# Varying a nanobody against a Fusarium CENP-V/GFA protein

The target is a CENP-V/GFA domain-containing protein from Fusarium, possibly just one domain of it.

Target sequence: MSDKDQDTPSVITGGCLCGAIRYTVNFDQEYPWPPISSACQCTMCRKWTSSLVAQFLVISPKQISPALNTFLSFKEYMSSPGRFRGFCGDCGTSIAWRSADYTPIFDLYLGTLDENYLVGDSVVTKTLATPNGTQYWLQNAVHGVTDVLEGGKKYSEEGPDGIRDAEDFSNL

The site spans strands, loops and a little helix, and the binder is a 116-residue nanobody.

Starting binder: QLQLVESGGGLVQAGGSMRLSCAASGSDINELMGWHRQAPGKQRELVAAIILRRPYEDDSVKGRFTISRDNTKNTVYLQMNSLKVEDTAVYYCARYFGKDDGPDYWGQGTQVTVSS

Predicted complex (target, then binder):
Amino acid sequence: MSDKDQDTPSVITGGCLCGAIRYTVNFDQEYPWPPISSACQCTMCRKWTSSLVAQFLVISPKQISPALNTFLSFKEYMSSPGRFRGFCGDCGTSIAWRSADYTPIFDLYLGTLDENYLVGDSVVTKTLATPNGTQYWLQNAVHGVTDVLEGGKKYSEEGPDGIRDAEDFSNL
Amino acid sequence: QLQLVESGGGLVQAGGSMRLSCAASGSDINELMGWHRQAPGKQRELVAAIILRRPYEDDSVKGRFTISRDNTKNTVYLQMNSLKVEDTAVYYCARYFGKDDGPDYWGQGTQVTVSS
Repeated sequence: MSDKDQDTPSVITGGCLCGAIRYTVNFDQEYPWPPISSACQCTMCRKWTSSLVAQFLVISPKQISPALNTFLSFKEYMSSPGRFRGFCGDCGTSIAWRSADYTPIFDLYLGTLDENYLVGDSVVTKTLATPNGTQYWLQNAVHGVTDVLEGGKKYSEEGPDGIRDAEDFSNL
Repeated sequence: QLQLVESGGGLVQAGGSMRLSCAASGSDINELMGWHRQAPGKQRELVAAIILRRPYEDDSVKGRFTISRDNTKNTVYLQMNSLKVEDTAVYYCARYFGKDDGPDYWGQGTQVTVSS
């Protein structure tokens, strides 16, 4: 029999580079493990994270403690109307994204989790790193490099003009 | 093009029930769907949302309204029970965009009127 408690944590932790922001993400029956894990290759996400693929968890503000806005160093940049990108004002770490119009969730950038969740081959690490939600903007992918991430529902873009059936992004 | 079409609104007496539907065509519903409402003279407010399979209902309607989705029918539902006069509003279905500057997508709205 497997020990499911070793592979289904009740908490995960993280923070910014300098340590001024430290958070815990909690999982329970209302918000069970695993979290939604998604990815995006739009131009804004690339600029914001300085990476070709932005990976993030989609979680409820009720799951994170302390609330990020209680940290003095936590700042937000309004990157478009009603859309806010959160970061540490002391060290610049990109931490979060939220919409003022859709408050039940926010995005927490995967790279802000503590290293023990992000390195190695554990079930927890693979679960966090493998999308189970959505991969956005695959039309921007670098063929053979950033289009090899498996999992989730894949879109060429985000909105209806760019969204097609998710069956074939190899032709992009 | 994604089109969202709400249906199921109308006139209902207080205490009654109603089910709204939001059918998507031209593209799939995604992980971030929701219902908003706008009463006369008020700002549009979030009523319920569904993140993949995880529902959220605003505190003002929790216990009375239930959001659900059927991906095979490309449709989102709002079941409204124990309706009150203050629930009178135009109800809008929305699909929210991700991180780019693209717009959220809204339906045309369906009127719900609750009479005392």

Every structure and outcome here is a computed prediction, and none comes from an experiment. Residues are numbered sequentially along each chain, not by an antibody scheme. Each step alters the parent, the best design so far, and a change is carried forward only where stated.

## E31Y

How would binding shift if the binder took on E31Y? It would likely weaken. In CDR1, E31 hydrogen-bonds to target T134. With tyrosine, the binder cannot be placed reliably, so a poor fit for the larger ring is only a guess.

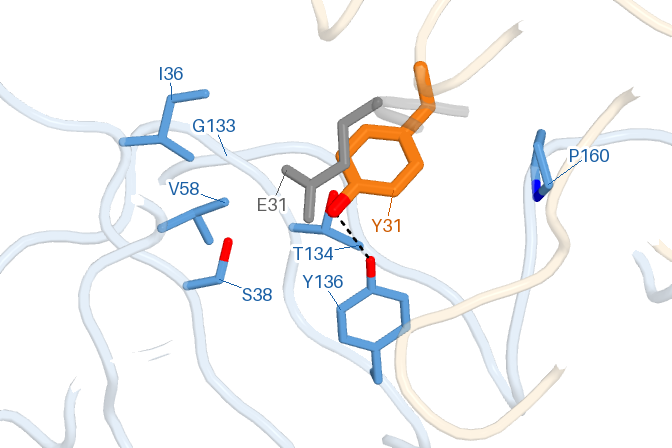
E31Y near target I36, G133 and T134, with the old side chain gray, the new one orange and target residues blue. Each close-up shows one of several predicted models, with close polar atoms joined by dashes; only those that persist from model to model count as bonds in the text.

## Y96H

If Y96H were the only difference from the parent, would binding remain the same? No, it is predicted to increase. In CDR3, tyrosine rests against target Y102, while the smaller histidine both touches it and hydrogen-bonds to it. The binder shifts, its H36 and L46 also engage Y102, and its Y56 reaches target Y31. Y96H is carried forward.

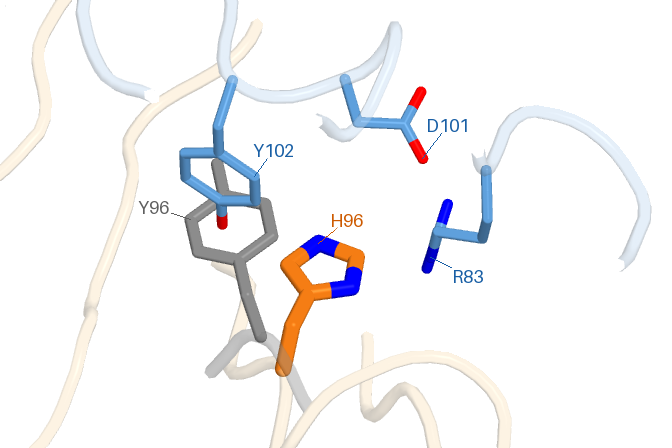
Y96H beside target R83, D101 and Y102.

## H96I

Does H96I undermine what the parent does well? Yes, predicted binding falls. Isoleucine still touches target Y102, but the hydrogen bonds to it from binder positions 96 and 36 disappear. A compact polar ring seems to suit this spot better than a branched hydrocarbon.

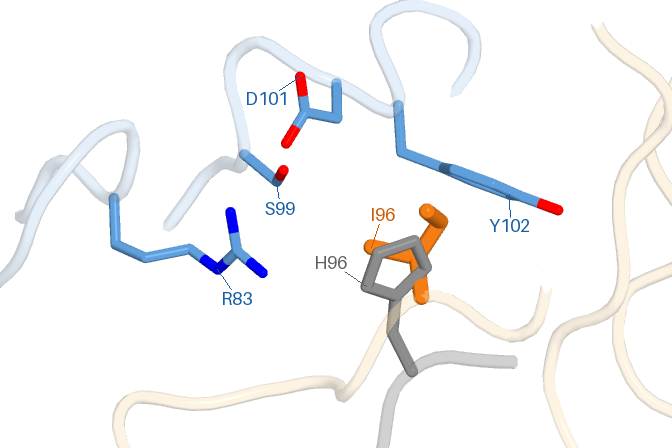
H96I with target S99, D101 and Y102.

## P103F

Would you expect P103F to loosen the binder's hold? No, the modelled hold is about unchanged. This CDR3 proline only grazes target P160, and phenylalanine finds no lasting partner. Binder H96 loses its hydrogen bond to target Y102, apparently at little cost.

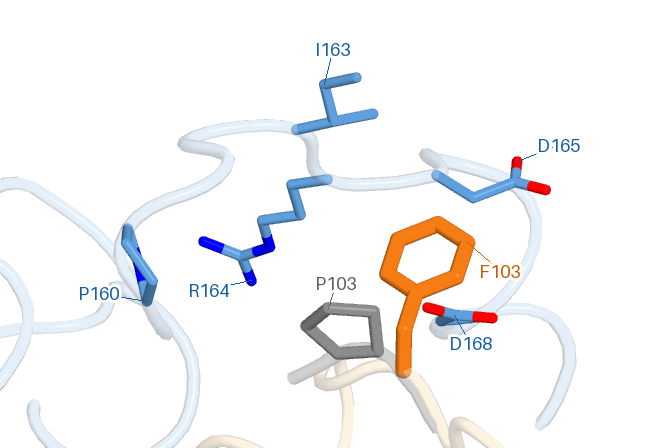
P103F near target P160, I163 and R164.

## N30R/Y56F

True or false: the N30R/Y56F variant and the parent bind about equally? False; the variant is predicted to bind worse. In CDR1, N30 brushes target K153, so arginine brings two positive charges together. In CDR2, F56 keeps the tyrosine's contacts with target Y31, P104 and I105 and adds S60. Binder H96 also loses its hydrogen bond. Repulsion is plausible, but neither change is tested alone.

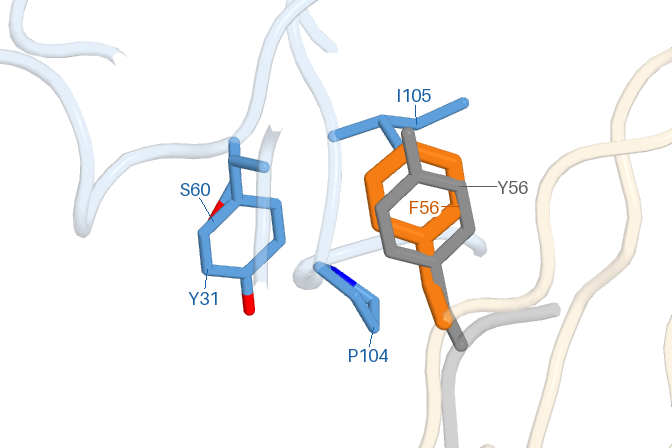
Y56F among target Y31, S60, P104 and I105.

## L32P

Is the L32P variant expected to keep, gain or lose binding? It is likely to lose some. L32 in CDR1 lies against target Y102 and I105, whereas proline reaches only Y102. Binder H36 and R54 also lose hydrogen bonds to the target, which suggests that proline's rigid backbone disturbs its surroundings.

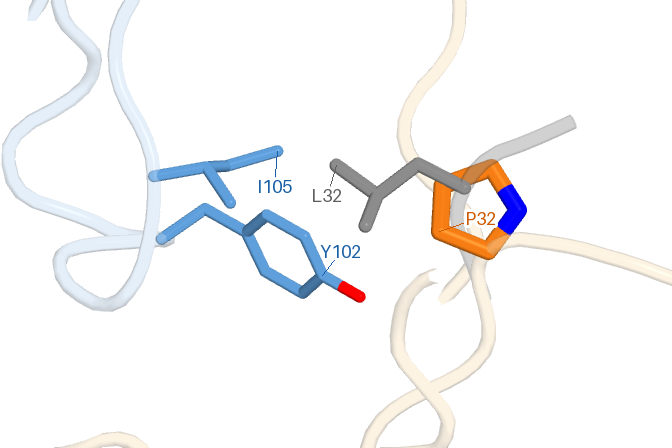
L32P beside target Y102 and I105.

## S27T

How would binding respond to S27T? It would probably not shift. This CDR1 serine scarcely reaches target I163, and threonine makes no stable contact. Elsewhere, binder H96 loses its hydrogen bond to target Y102, while binder K99 gains a backbone hydrogen bond to target E158.

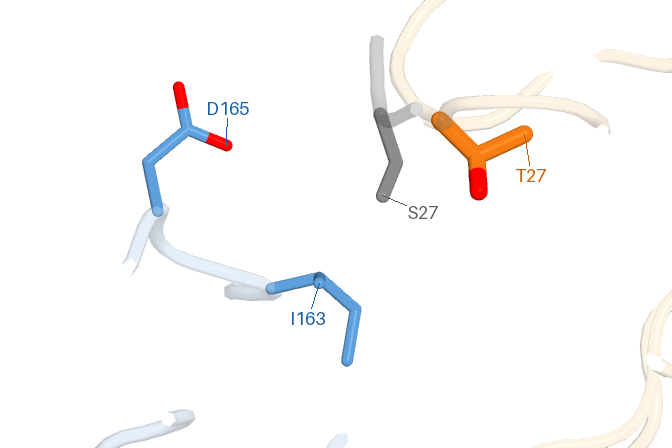
S27T near target I163 and D165.

## D100S

With D100S as the only difference, would binding stay the same? No, it is computed to decrease. In CDR3, D100 fills a polar pocket, hydrogen-bonding to target S79, S80 and W97 and forming a salt bridge with R85. The variant sits differently, with serine against target W97, I105 and F106 and hydrogen-bonded to D107. One neutral hydroxyl probably cannot reproduce the carboxylate's network.

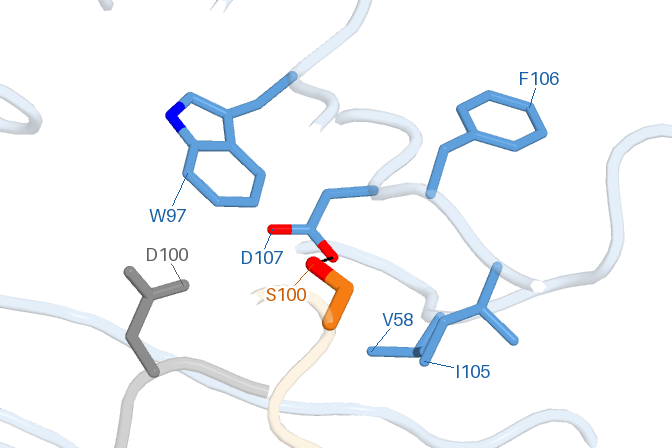
D100S with target W97, I105, F106 and D107, the old binder laid onto the new pose.

## H96F

Does H96F undercut the parent's grip? Yes, it is predicted to. Phenylalanine keeps contact with target Y102, but its ring cannot replace histidine's hydrogen bond, and binder H36 loses its own bond to Y102. Being aromatic does not appear to be enough here.

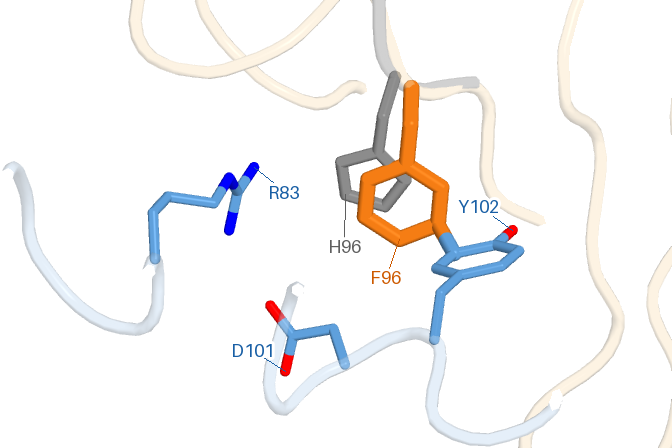
H96F beside target R83, D101 and Y102.

## I51W

Would you expect I51W to loosen the hold? Yes, the modelled hold loosens greatly. I51 in CDR2 nestles against target I36 and I105, a good hydrophobic match. Tryptophan may be too bulky, though the variant yields no dependable arrangement in which to check.

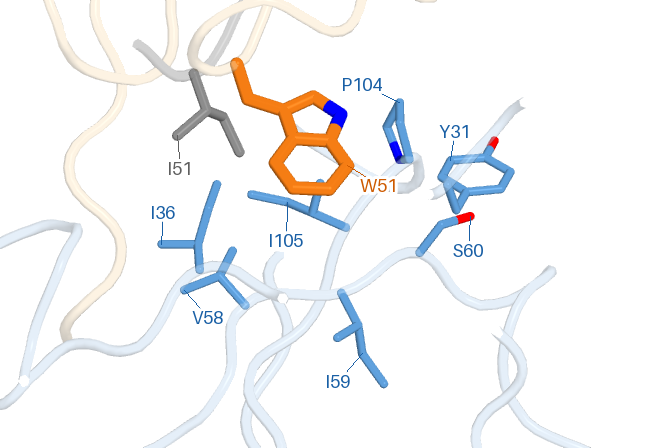
I51W among target I36, V58, P104 and I105.

## L52D/D100Y

True or false: L52D/D100Y binds about as well as the parent? True, as predicted. L52 in CDR2 skims target N132 and G133, and aspartate there has no consistent partner. Y100 leaves the polar pocket for target C42, W137 and E158.

As the binder shifts, it loses a salt bridge from D28 to target K153 and gains one from R95 to target D161. Gains may offset losses, but the two changes cannot be separated.

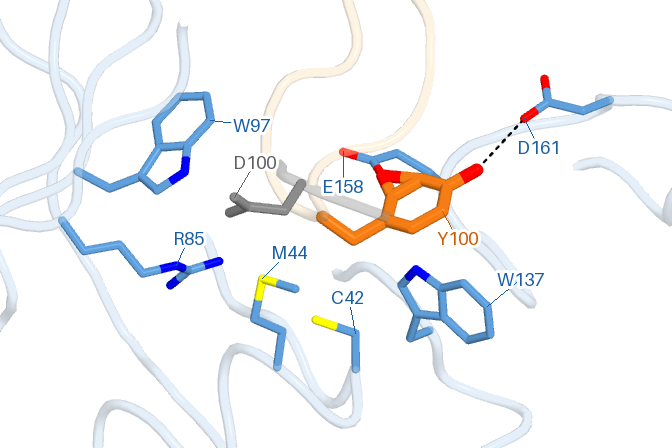
D100Y with target C42, R85, W137 and E158.

## K99L

Should the K99L variant keep, gain or lose binding? It is likely to lose a great deal. In CDR3, K99 lies along target C45, F56 and W97 and forms a salt bridge with D107. Leucine is branched and uncharged, but without a trustworthy model of the complex, the cause stays open.

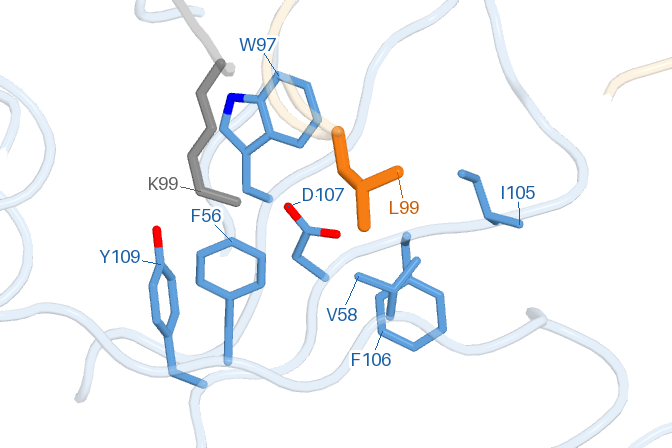
K99L near target F56, W97 and D107, the variant laid onto the parent's pose.

## L52G/K99P

How would binding shift with L52G/K99P? It would probably strengthen greatly. Position 52 stays peripheral, trading faint contact with target N132 and G133 for faint contact with I36. P99 keeps the lysine's contacts with target C45, F56 and W97, gives up the D107 salt bridge and adds a backbone hydrogen bond to R85.

The binder resettles, its M33 and I51 engaging target Y102 as its H36 lets go. Proline may shape CDR3 favorably and glycine may free CDR2, but neither can take sole credit. Both are carried forward.

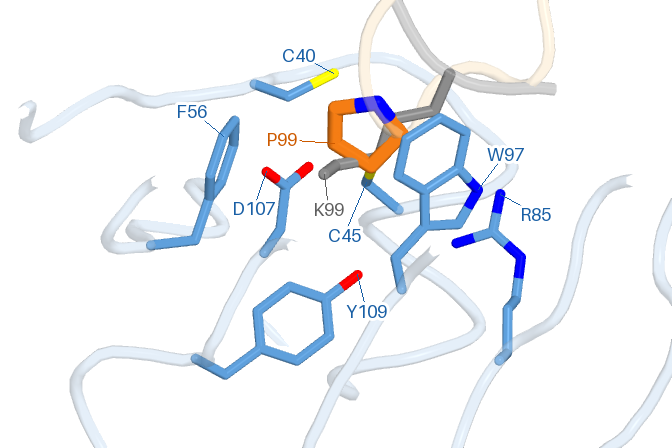
K99P among target C45, F56, R85 and W97.

## D28R

If D28R were the only difference, would binding hold steady? No, it is predicted to drop sharply. D28 in CDR1 forms a salt bridge with target K153, although target D165 is also close. Arginine would presumably repel that lysine, but no reliable placement emerges to confirm it.

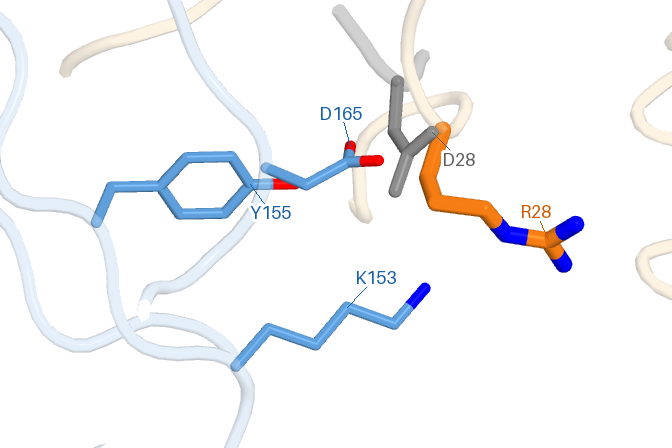
D28R near target K153, Y155 and D165.

## H96F alongside G52 and P99

Does H96F undermine the current parent? Yes, computed binding weakens. Both rings touch target D101 and Y102, so the direct contacts do not explain it. Binder L32 loses target I105 and binder L46 loses target Y102, which may outweigh new contacts from binder H36 and Y105.

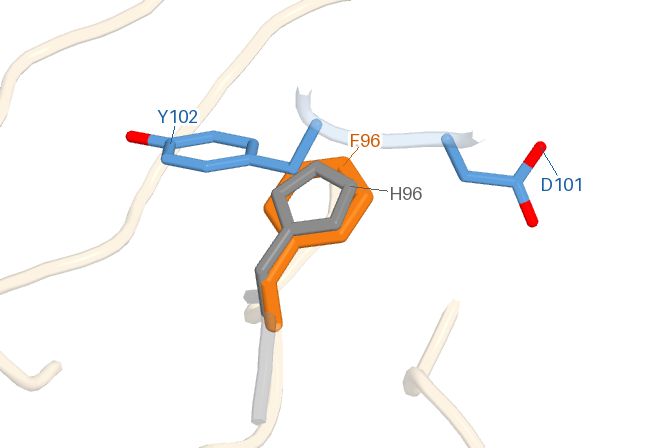
H96F beside target D101 and Y102.

## Y105E

Would you expect Y105E to slacken the binder's grip? No, the predicted grip is much the same. At the end of CDR3, tyrosine hydrogen-bonds to the backbone of target G162, while glutamate leans on target P160. Binder R95 loses its salt bridge to target E158, but binder I50 gains a backbone hydrogen bond to target Y102, perhaps compensating.

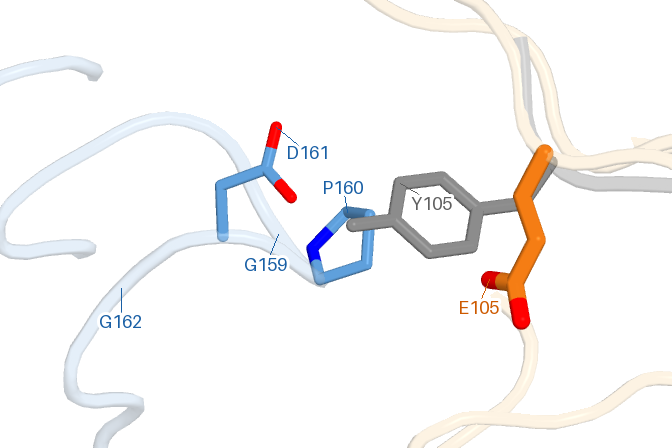
Y105E near target P160, D161 and G162.

## D101L

True or false: D101L and the parent bind about equally? False; the variant is expected to bind far worse. In this parent, the CDR3 aspartate in the polar pocket is D101 rather than D100. It hydrogen-bonds to target S79, S80 and W97 and pairs with R85. Leucine can form none of those bonds and makes no lasting contact, which probably explains the loss.

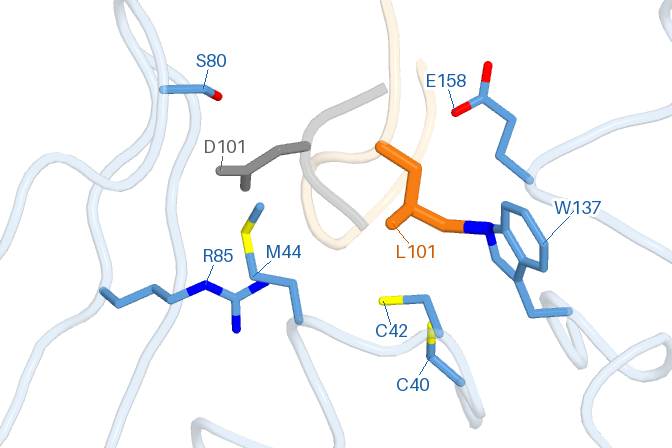
Binder D101L with target M44, S80 and R85.

## F97V

Is F97V expected to keep, gain or lose binding? It is likely to gain. In CDR3, phenylalanine touches target E158, G159 and I163, while valine touches only E158. The contacts do not explain the gain, though a smaller, β-branched residue might suit the loop's shape. F97V is carried forward.

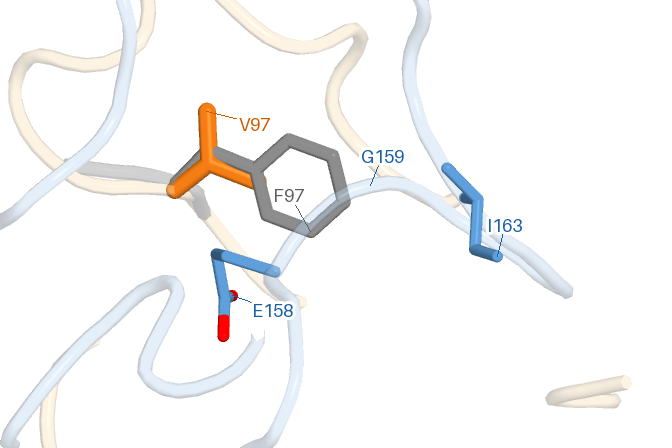
F97V beside target E158, G159 and I163.

## What this target wants from a binder

The best design carries L52G/Y96H/F97V/K99P. It is predicted to bind far better than the start, with a confidently modelled interface.

Final binder: QLQLVESGGGLVQAGGSMRLSCAASGSDINELMGWHRQAPGKQRELVAAIIGRRPYEDDSVKGRFTISRDNTKNTVYLQMNSLKVEDTAVYYCARHVGPDDGPDYWGQGTQVTVSS

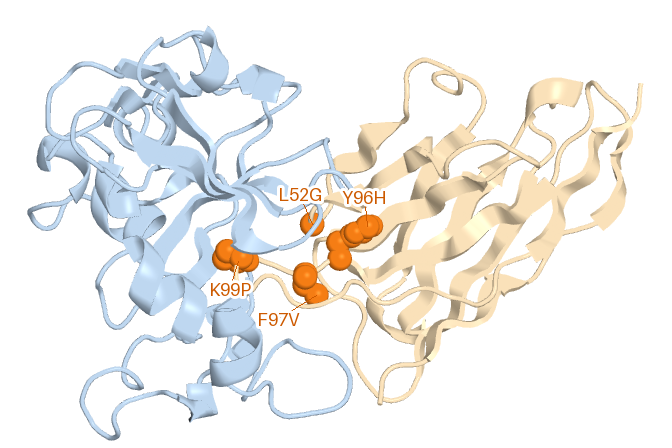
The final complex, with the target pale blue, the binder pale orange and side chains that differ from the start as orange spheres.

The predictions favor a CDR3 that places an aspartate, here binder D101, among target S79, S80, R85 and W97. They favor proline at 99 against target C45, F56 and W97, at least when paired with glycine at 52, and valine over phenylalanine at 97. Beside target Y102, histidine at 96 is preferred to tyrosine, phenylalanine or isoleucine.

Outside CDR3, they favor medium-sized hydrophobic side chains, binder L32 and I51, against target Y102 and I105. Acidic residues suit binder positions 28 and 31, facing target K153 and T134 respectively. Binder positions 27, 103 and 105 tolerate the changes tried.

The predictions weigh most heavily against arginine at 28, tryptophan at 51 and leucine at 99 or 101. They also disfavor tyrosine at 31, proline at 32 and, where D100 fills the polar pocket, serine at 100.